Editing a nanobody against a FERM domain-containing protein

The target is a FERM domain-containing protein from Protostomia.

Target sequence: FYLQIKRNIYFNKVHCPLNTQCLLASYTVQSELGDFNPIEHQPGYLNNMQLIPEQNEDTERRISELHKLHRGLLPANAELNYLEHAKRLDFYGIDLHKAT

Starting nanobody, numbered sequentially along the chain: QVQLVESGGGPVEAGGSLRLSCAASGRITDNTAFAWFRQAPGKEREFLSVLIWGNGRTSIADSVKGRFTMSRDPAKITVYLQMNGLKPEDTAVYYCAAAPTIFLDLLLDGSDDNDWGQGTQVTVSS

In silico complex, binder last:
């Protein structure tokens, strides 16, 4: 379920605001990389992760700022936060599917 | 559901400093985030800073970075905005907002669904 929601946002371009996309991405980063570490996570550390459809230097900076705010959030809790927020988006996506 | 009361605004000369307070009550947990916004006459509300209650981490908007800092006092359940090097363009009503951290995107966007204080006026004279 978690992986399917991430895939739907990335490939199906679910309609959500940029801050929402960056917040969801930041939970993914926190879950996969752990707490922000300035030694390991030098500028550009997100280049190799496909987090959002329109990923550029500005959006990576936004995601990184949010990643820094998540210090202490355990991977399981980051995934739960992602899923709780995505429930709102899933309702939205269900309505779009019904229209087709 | 968080109640917020801002204080500490007022007139100040350019180059001066003020510390705004936002006293909070209600359900405040490690998963509550607080933000400061401001709104000048005829302008849209501007995000200034955010603080995560549980870990004390903050982020500051580029427009005020180096002059403004956000902090908290857990004993008083209060967040602060320290404003230094004030300029006439900082004249605005300053608002405190709160939301659960899972809705940090709505907080950053200044959504009406956040919990809001009533604001405190800051007036910077030249």
């Amino acid at each position: 379920f978690y992986l399917q929601i991430k895939r739907n946002i990335y490939f199906n371009k679910v309609h959500c605001p940029l801050n929402t996309q960056c917040l969801l991405a930041s939970y993914t980063v926190q879950s996969e990389l752990g707490d922000f570490n300035p030694i390991e996570h030098q500028p550009g550390y997100l280049n190799n992760m496909q987090l959002i459809p329109e990923q550029n230097e500005d959006t990576e900076r936004r995601i990184s700022e949010l990643h820094k705010l998540h210090r202490g959030l355990l991977p399981a809790n980051a995934e739960l936060n992602y899923l709780e927020h995505a429930k709102r988006l899933d309702f939205y996506g269900i309505d779009l599917h019904k229209a087709t | 559901q968080v109640q917020l009361v801002e204080s500490g605004g007022g007139p100040v000369e350019a180059g001066g400093s003020l510390r705004l307070s936002c006293a909070a009550s209600g359900r405040i947990t490690d998963n509550t985030a607080f933000a400061w916004f401001r709104q000048a006459p005829g302008k849209e509300r501007e995000f200034l800073s955010v603080l995560i209650w549980g870990n004390g981490r903050t982020s500051i908007a580029d427009s005020v970075k180096g002059r403004f800092t956000m902090s908290r006092d857990p004993a008083k359940i209060t967040v602060y905005l320290q404003m230094n090097g004030l300029k006439p363009e900082d004249t605005a009503v300053y608002y405190c907002a709160a939301a659960p951290t899972i809705f940090l995107d709505l907080l950053l966007d200044g959504s009406d669904d956040n919990d809001w204080g009533q604001g405190t006026q800051v007036t910077v004279s030249s």

All structures and binding effects here are computed rather than measured, so they may be mistaken.

1. Q: With the starting nanobody as the baseline, what does V50S+I102R+L106V do? A: Predicted affinity is far lower. V50 in CDR2 only grazes target L69, while in CDR3, I102 brushes target L23, Y27, N81, E84 and H85, and L106 brushes target R88. The variant cannot be placed reliably on the target. A long, charged arginine may fit poorly at 102, but no edit is isolated.

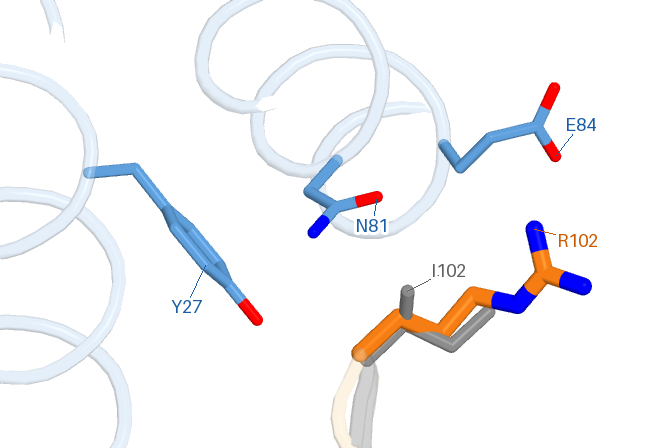
I102R is overlaid on the baseline pose near target Y27, N81 and E84, with the old side chain gray, the new one orange and target residues blue. These views use one predicted model apiece and draw its polar contacts as dashes; the text follows the consensus of the predictions, so the two can differ.

2. Q: How does I52L+L104Y+D109N fare? A: It is predicted to bind far worse. In the baseline, I52 in CDR2 rests on target L69, L104 in CDR3 nestles against target L23 and L66, and D109 in CDR3 hydrogen-bonds to target N19. No dependable binding mode remains. Tyrosine could crowd the leucine patch, though the other edits may contribute.

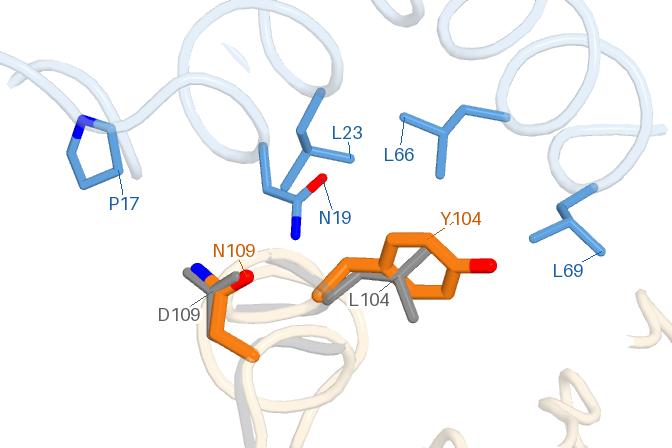
L104Y and D109N are overlaid on the baseline pose near target N19, L23 and L66.

3. Q: What happens with D109I? A: The predicted effect is strongly negative. D109 lies against target N19 and hydrogen-bonds to it. Isoleucine's side chain cannot make that bond, and the modelled complex becomes uncertain, which suggests this spot needs a polar partner.

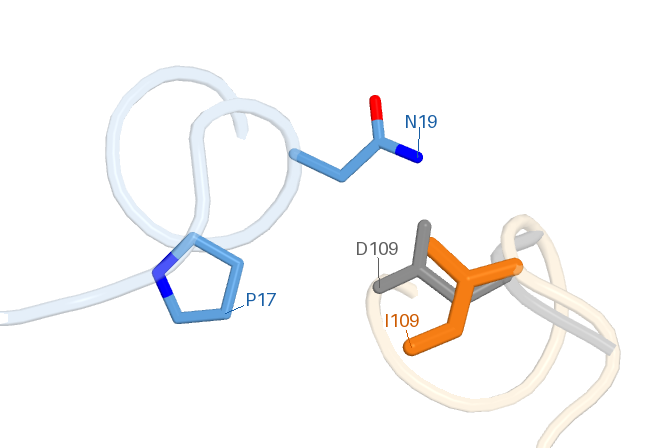
D109I is overlaid on the baseline pose beside target P17 and N19.

4. Q: Does I102L change anything? A: Predicted affinity is about the same, so the baseline stays. Where isoleucine only skims the surface, leucine settles against target E84 and H85. However, binder L104 loses its contact with target L66, and the gain and loss may cancel.

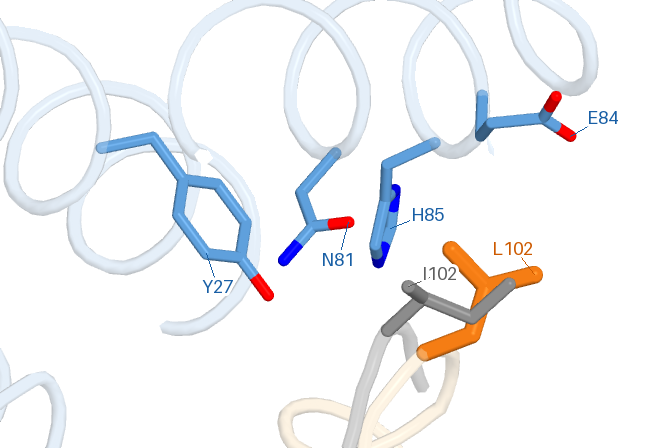
I102L is shown among target Y27, N81, E84 and H85.

5. Q: What about the same kind of swap in L104I? A: This is expected to hurt badly. L104 fits against target L23 and L66, whereas the isoleucine variant finds no convincing placement. Both side chains are hydrophobic and equal in size, so shape probably matters: isoleucine branches closer to the backbone.

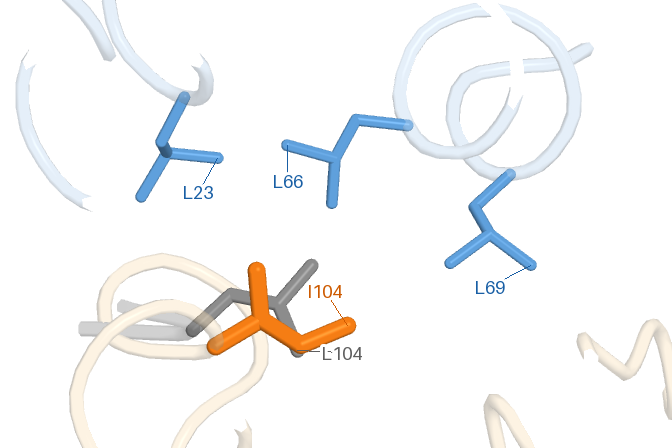
L104I is shown with target L23, L66 and L69.

6. Q: What is the effect of T101D in CDR3? A: Predicted affinity is lower. T101 hydrogen-bonds to target Y27 through its backbone, and with aspartate the pose is in doubt. Aspartate has the same backbone atoms, so the contacts do not explain the loss, though a shift in the loop might.

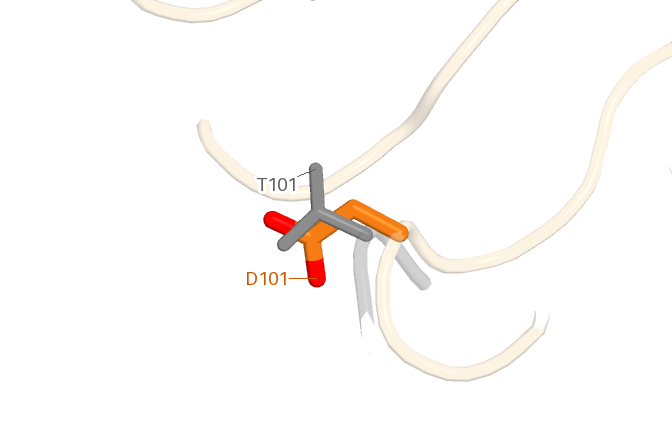
T101D is shown with no target residue close enough to be drawn.

7. Q: How does R57K in CDR2 compare? A: The predicted effect is neutral, and the edit is not kept. Like arginine, lysine lies along target L69 and R71 and holds a positive charge near that of R71. Elsewhere, binder F103 gains contact with target H85, while binder D105 loses its salt bridge to target R88. Either long, basic side chain appears to serve at 57.

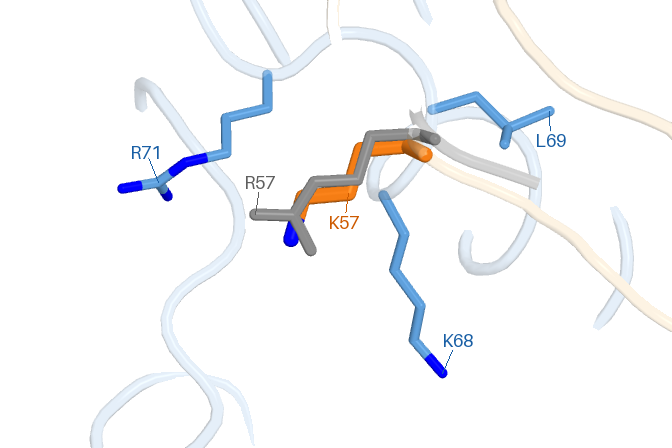
R57K is shown beside target K68, L69 and R71.

8. Q: What does R57E+S59T+T101S do? A: The variant is predicted to bind much worse and has no trustworthy pose. The edits replace R57 near target R71, T101 near target Y27, and S59, a CDR2 residue that hydrogen-bonds to target E65 and touches L69. Glutamate at 57 should complement R71 in charge, but any such benefit is not enough in this combination.

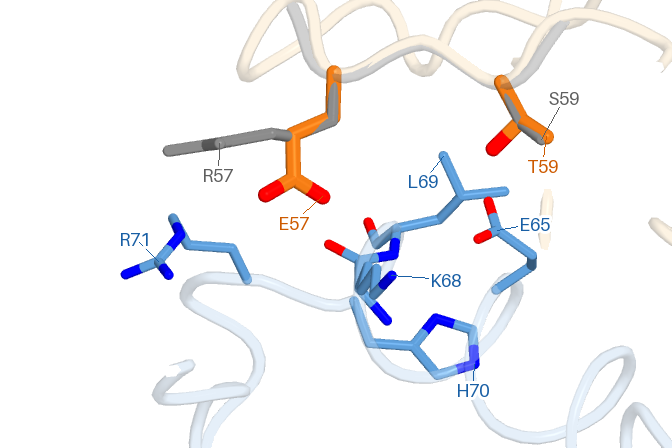
R57E and S59T are overlaid on the baseline pose near target E65, L69 and R71.

9. Q: And I52L+L106F+D109S? A: Predicted affinity falls steeply, with no clear binding mode left. The edits reshape the side chain on target L69, put a ring near target R88 and shorten the partner of target N19. Serine may be too short to reach N19, but the blame cannot be divided.

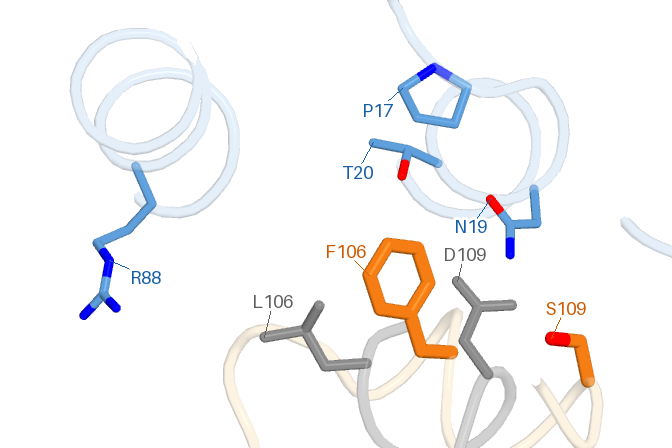
L106F and D109S are shown near target N19, T20 and R88.

10. Q: What comes of S59F+L104D+L106E? A: The effect on predicted binding is severely negative, and the variant's placement is unreliable. Phenylalanine lacks the hydroxyl that bonds to target E65, and aspartate brings charge to the hydrophobic target L23 and L66. Either could outweigh any attraction between binder E106 and target R88.

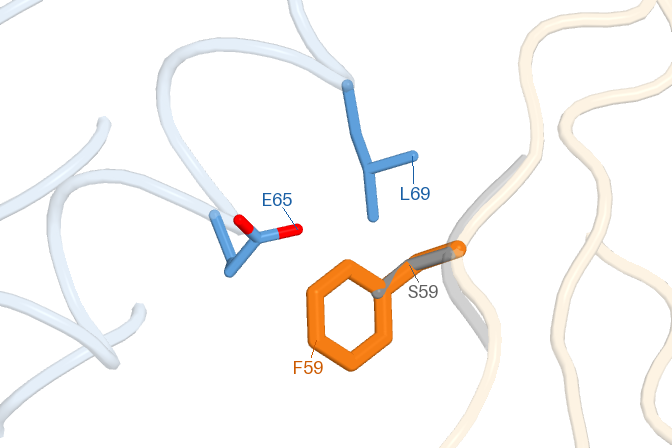
S59F is overlaid on the baseline pose beside target E65 and L69.

11. Q: How does L104S fare? A: It is expected to hurt greatly. Small, polar serine cannot cover target L23 and L66 as leucine does, and no firm pose emerges. Together with round 5, this suggests that position 104 needs both leucine's hydrophobic bulk and its shape.

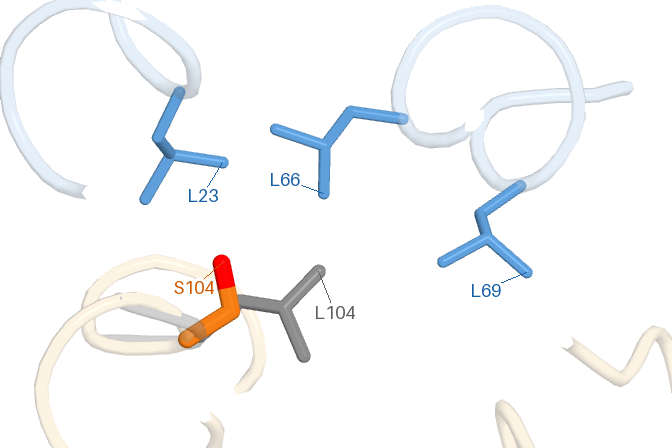
L104S is overlaid on the baseline pose near target L23, L66 and L69.

12. Q: What happens with N55L+I102F+D109E? A: Predicted affinity is much lower, and the complex is poorly defined. N55 in CDR2 hydrogen-bonds to the backbone of target L69 and R71, which a leucine side chain cannot do. That is a plausible cause, but so are the larger ring near target E84 and the longer acid near target N19.

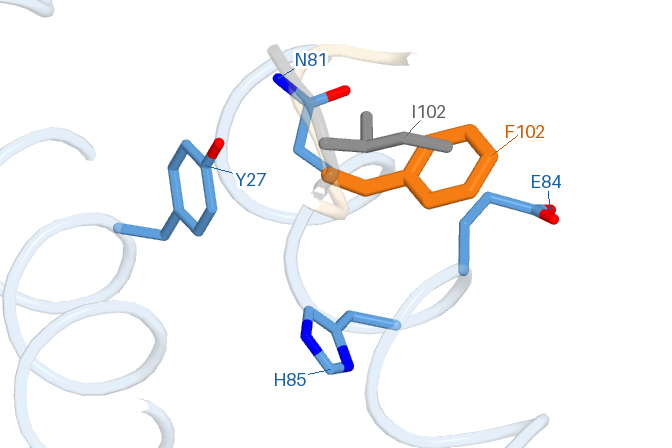
I102F is shown among target Y27, N81, E84 and H85.

13. Q: What does S59R do? A: The nanobody is predicted to bind far worse. Arginine could in principle turn serine's hydrogen bond with target E65 into a salt bridge, yet the variant has no credible pose. The space beside target E65 and L69 may be too tight for it.

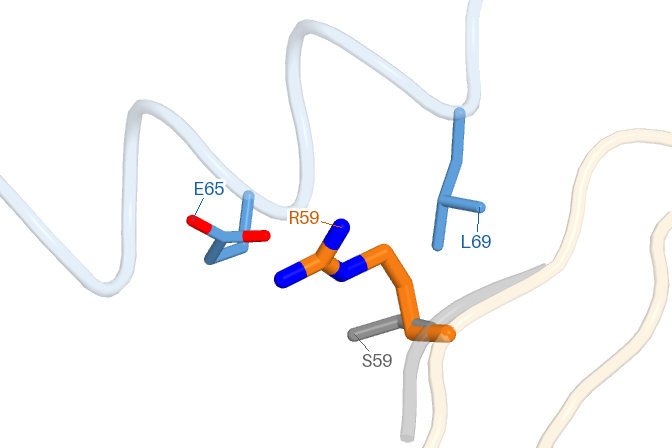
S59R is shown beside target E65 and L69.

14. Q: What is the effect of L106N? A: The predicted effect is positive, and this variant becomes the baseline. Leucine makes only glancing contact with target R88, whereas asparagine hydrogen-bonds to it. A polar side chain probably suits this charged edge of the site better than a hydrophobic one.

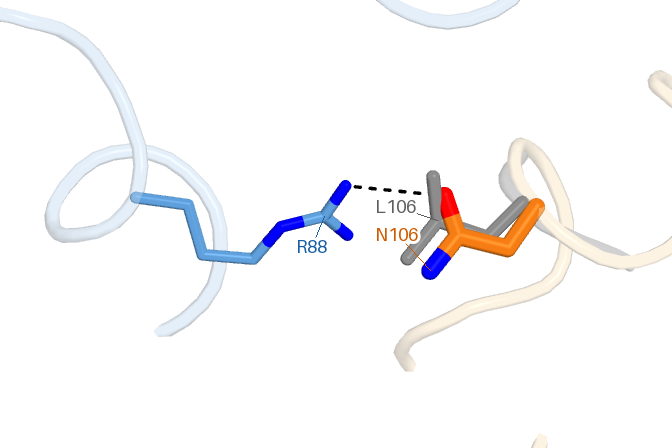
L106N is shown beside target R88.

15. Q: How does S59D fare on that baseline? A: Predicted affinity drops sharply, and the pose becomes uncertain. Aspartate replaces the hydroxyl bonded to target E65 with a negative charge that likely repels it. Since arginine also does poorly here, the position seems to favor a small, uncharged hydrogen-bond donor.

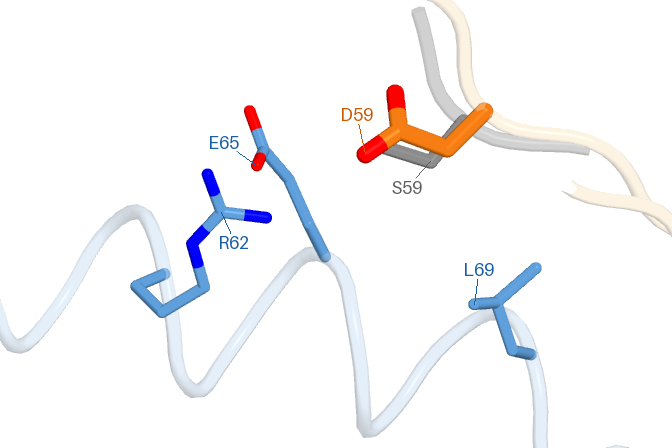
S59D is shown with target R62, E65 and L69.

16. Q: What about I52N? A: It is expected to hurt considerably. Isoleucine offers a hydrophobic surface to target L69, and with polar asparagine no reliable placement is found. Losing that contact may be the cause, at least with the rest of this baseline unchanged.

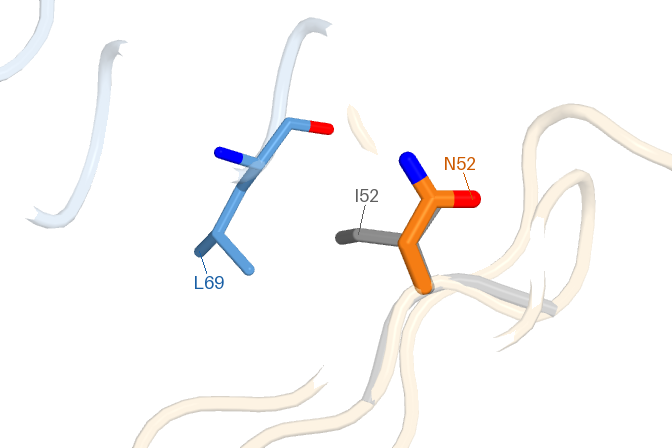
I52N is overlaid on the baseline pose beside target L69.

17. Q: What does F103D+D105P+D109H do in CDR3? A: It is predicted to bind much worse, without a well-defined pose. F103 leans on target R88, and D109 bonds to target N19. D105 sits against target N19, T20, L23 and H85, hydrogen-bonding to T20 and H85 and forming a salt bridge with R88. Proline cannot reproduce this network and constrains the loop, making it a likely but unproven cause.

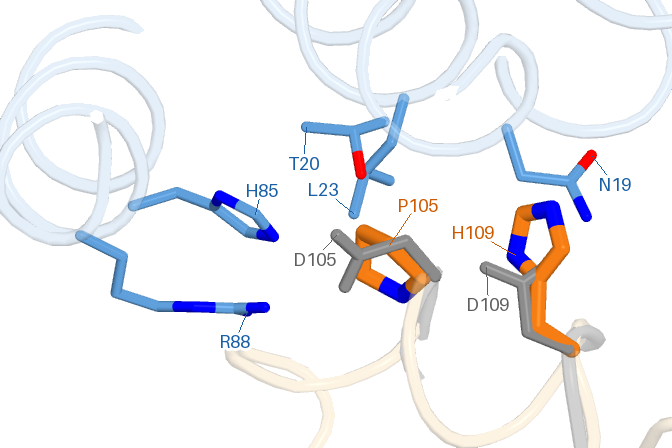
D105P and D109H are overlaid on the baseline pose near target N19, T20, H85 and R88.

18. Q: What comes of I28T+I52N+I102L? A: Predicted affinity is higher, and the edits all enter the baseline. Position 28 in CDR1 has no lasting target contact before or after. N52 trades hydrophobic contact with target L69 for a hydrogen bond to its backbone. Where I102 rests on target E84, L102 also reaches target Y27 and N81, and its backbone bonds to Y27. Binder F103 gains target H85, while binder S59 loses target L69 and binder D105 loses its salt bridge to target R88. Alone, I52N is strongly unfavorable, and I102L is neutral on the starting design, so the gain seems to depend on the combination.

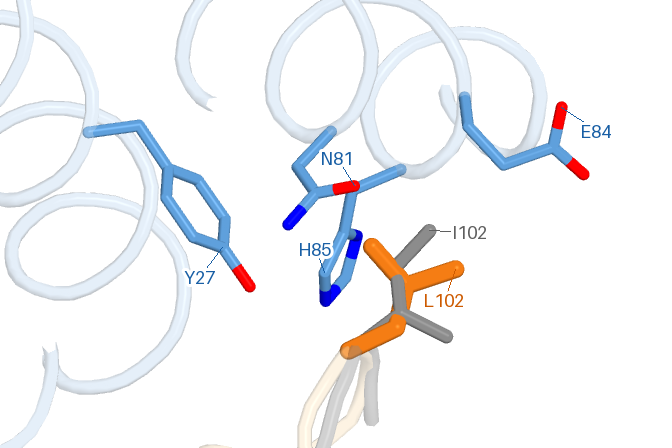
I102L is shown with target Y27, N81, E84 and H85.

19. Q: How does N106R fare? A: It is expected to help, and the edit is kept. In the baseline from round 18, N106 only grazes target R88, so there is little to lose. Arginine makes no persistent target contact, and the contacts do not explain the gain.

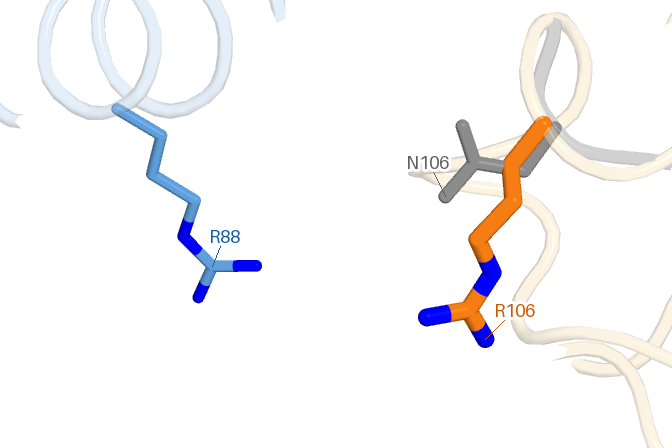
N106R is shown near target R88.

The best design overall comes from round 19 and carries I28T+I52N+I102L+L106R relative to the start. It is predicted to bind far better than the starting nanobody, with a confidently modelled interface.

Final sequence: QVQLVESGGGPVEAGGSLRLSCAASGRTTDNTAFAWFRQAPGKEREFLSVLNWGNGRTSIADSVKGRFTMSRDPAKITVYLQMNGLKPEDTAVYYCAAAPTLFLDRLLDGSDDNDWGQGTQVTVSS

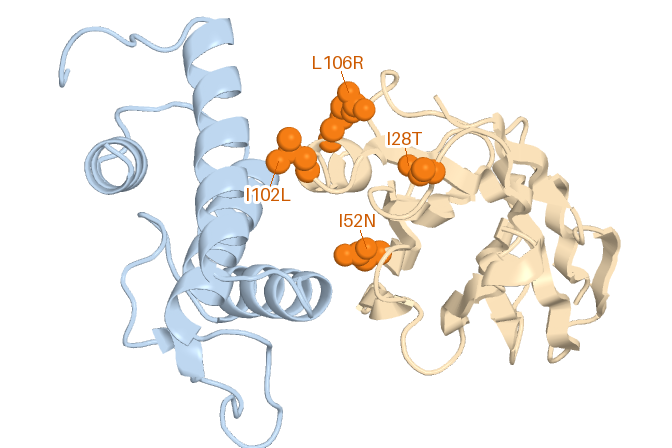
The whole final complex is shown with the target pale blue, the binder pale orange and the side chains that differ from the start as orange spheres.

The predictions favor a binder that grips this mostly helical site with CDR3 and CDR2. In CDR3, they favor leucine at 104 against target L23 and L66, aspartate at 105 bonded to target T20 and H85, and aspartate at 109 bonded to target N19. Leucine at 102 covers target N81 and E84, and phenylalanine at 103 lies on target H85 and R88. Position 106 does better with asparagine or arginine than with leucine, and need not touch the target.

In CDR2, the predictions favor serine at 59 for target E65, asparagine at 55 for the target backbone at L69 and R71, and arginine or lysine at 57. Asparagine at 52 also bonds to the backbone of target L69, but is favored only alongside I28T+I102L. The changes to avoid are a smaller or differently branched side chain at 104, a charged one at 59, a hydrophobic one at 109 and aspartate at 101.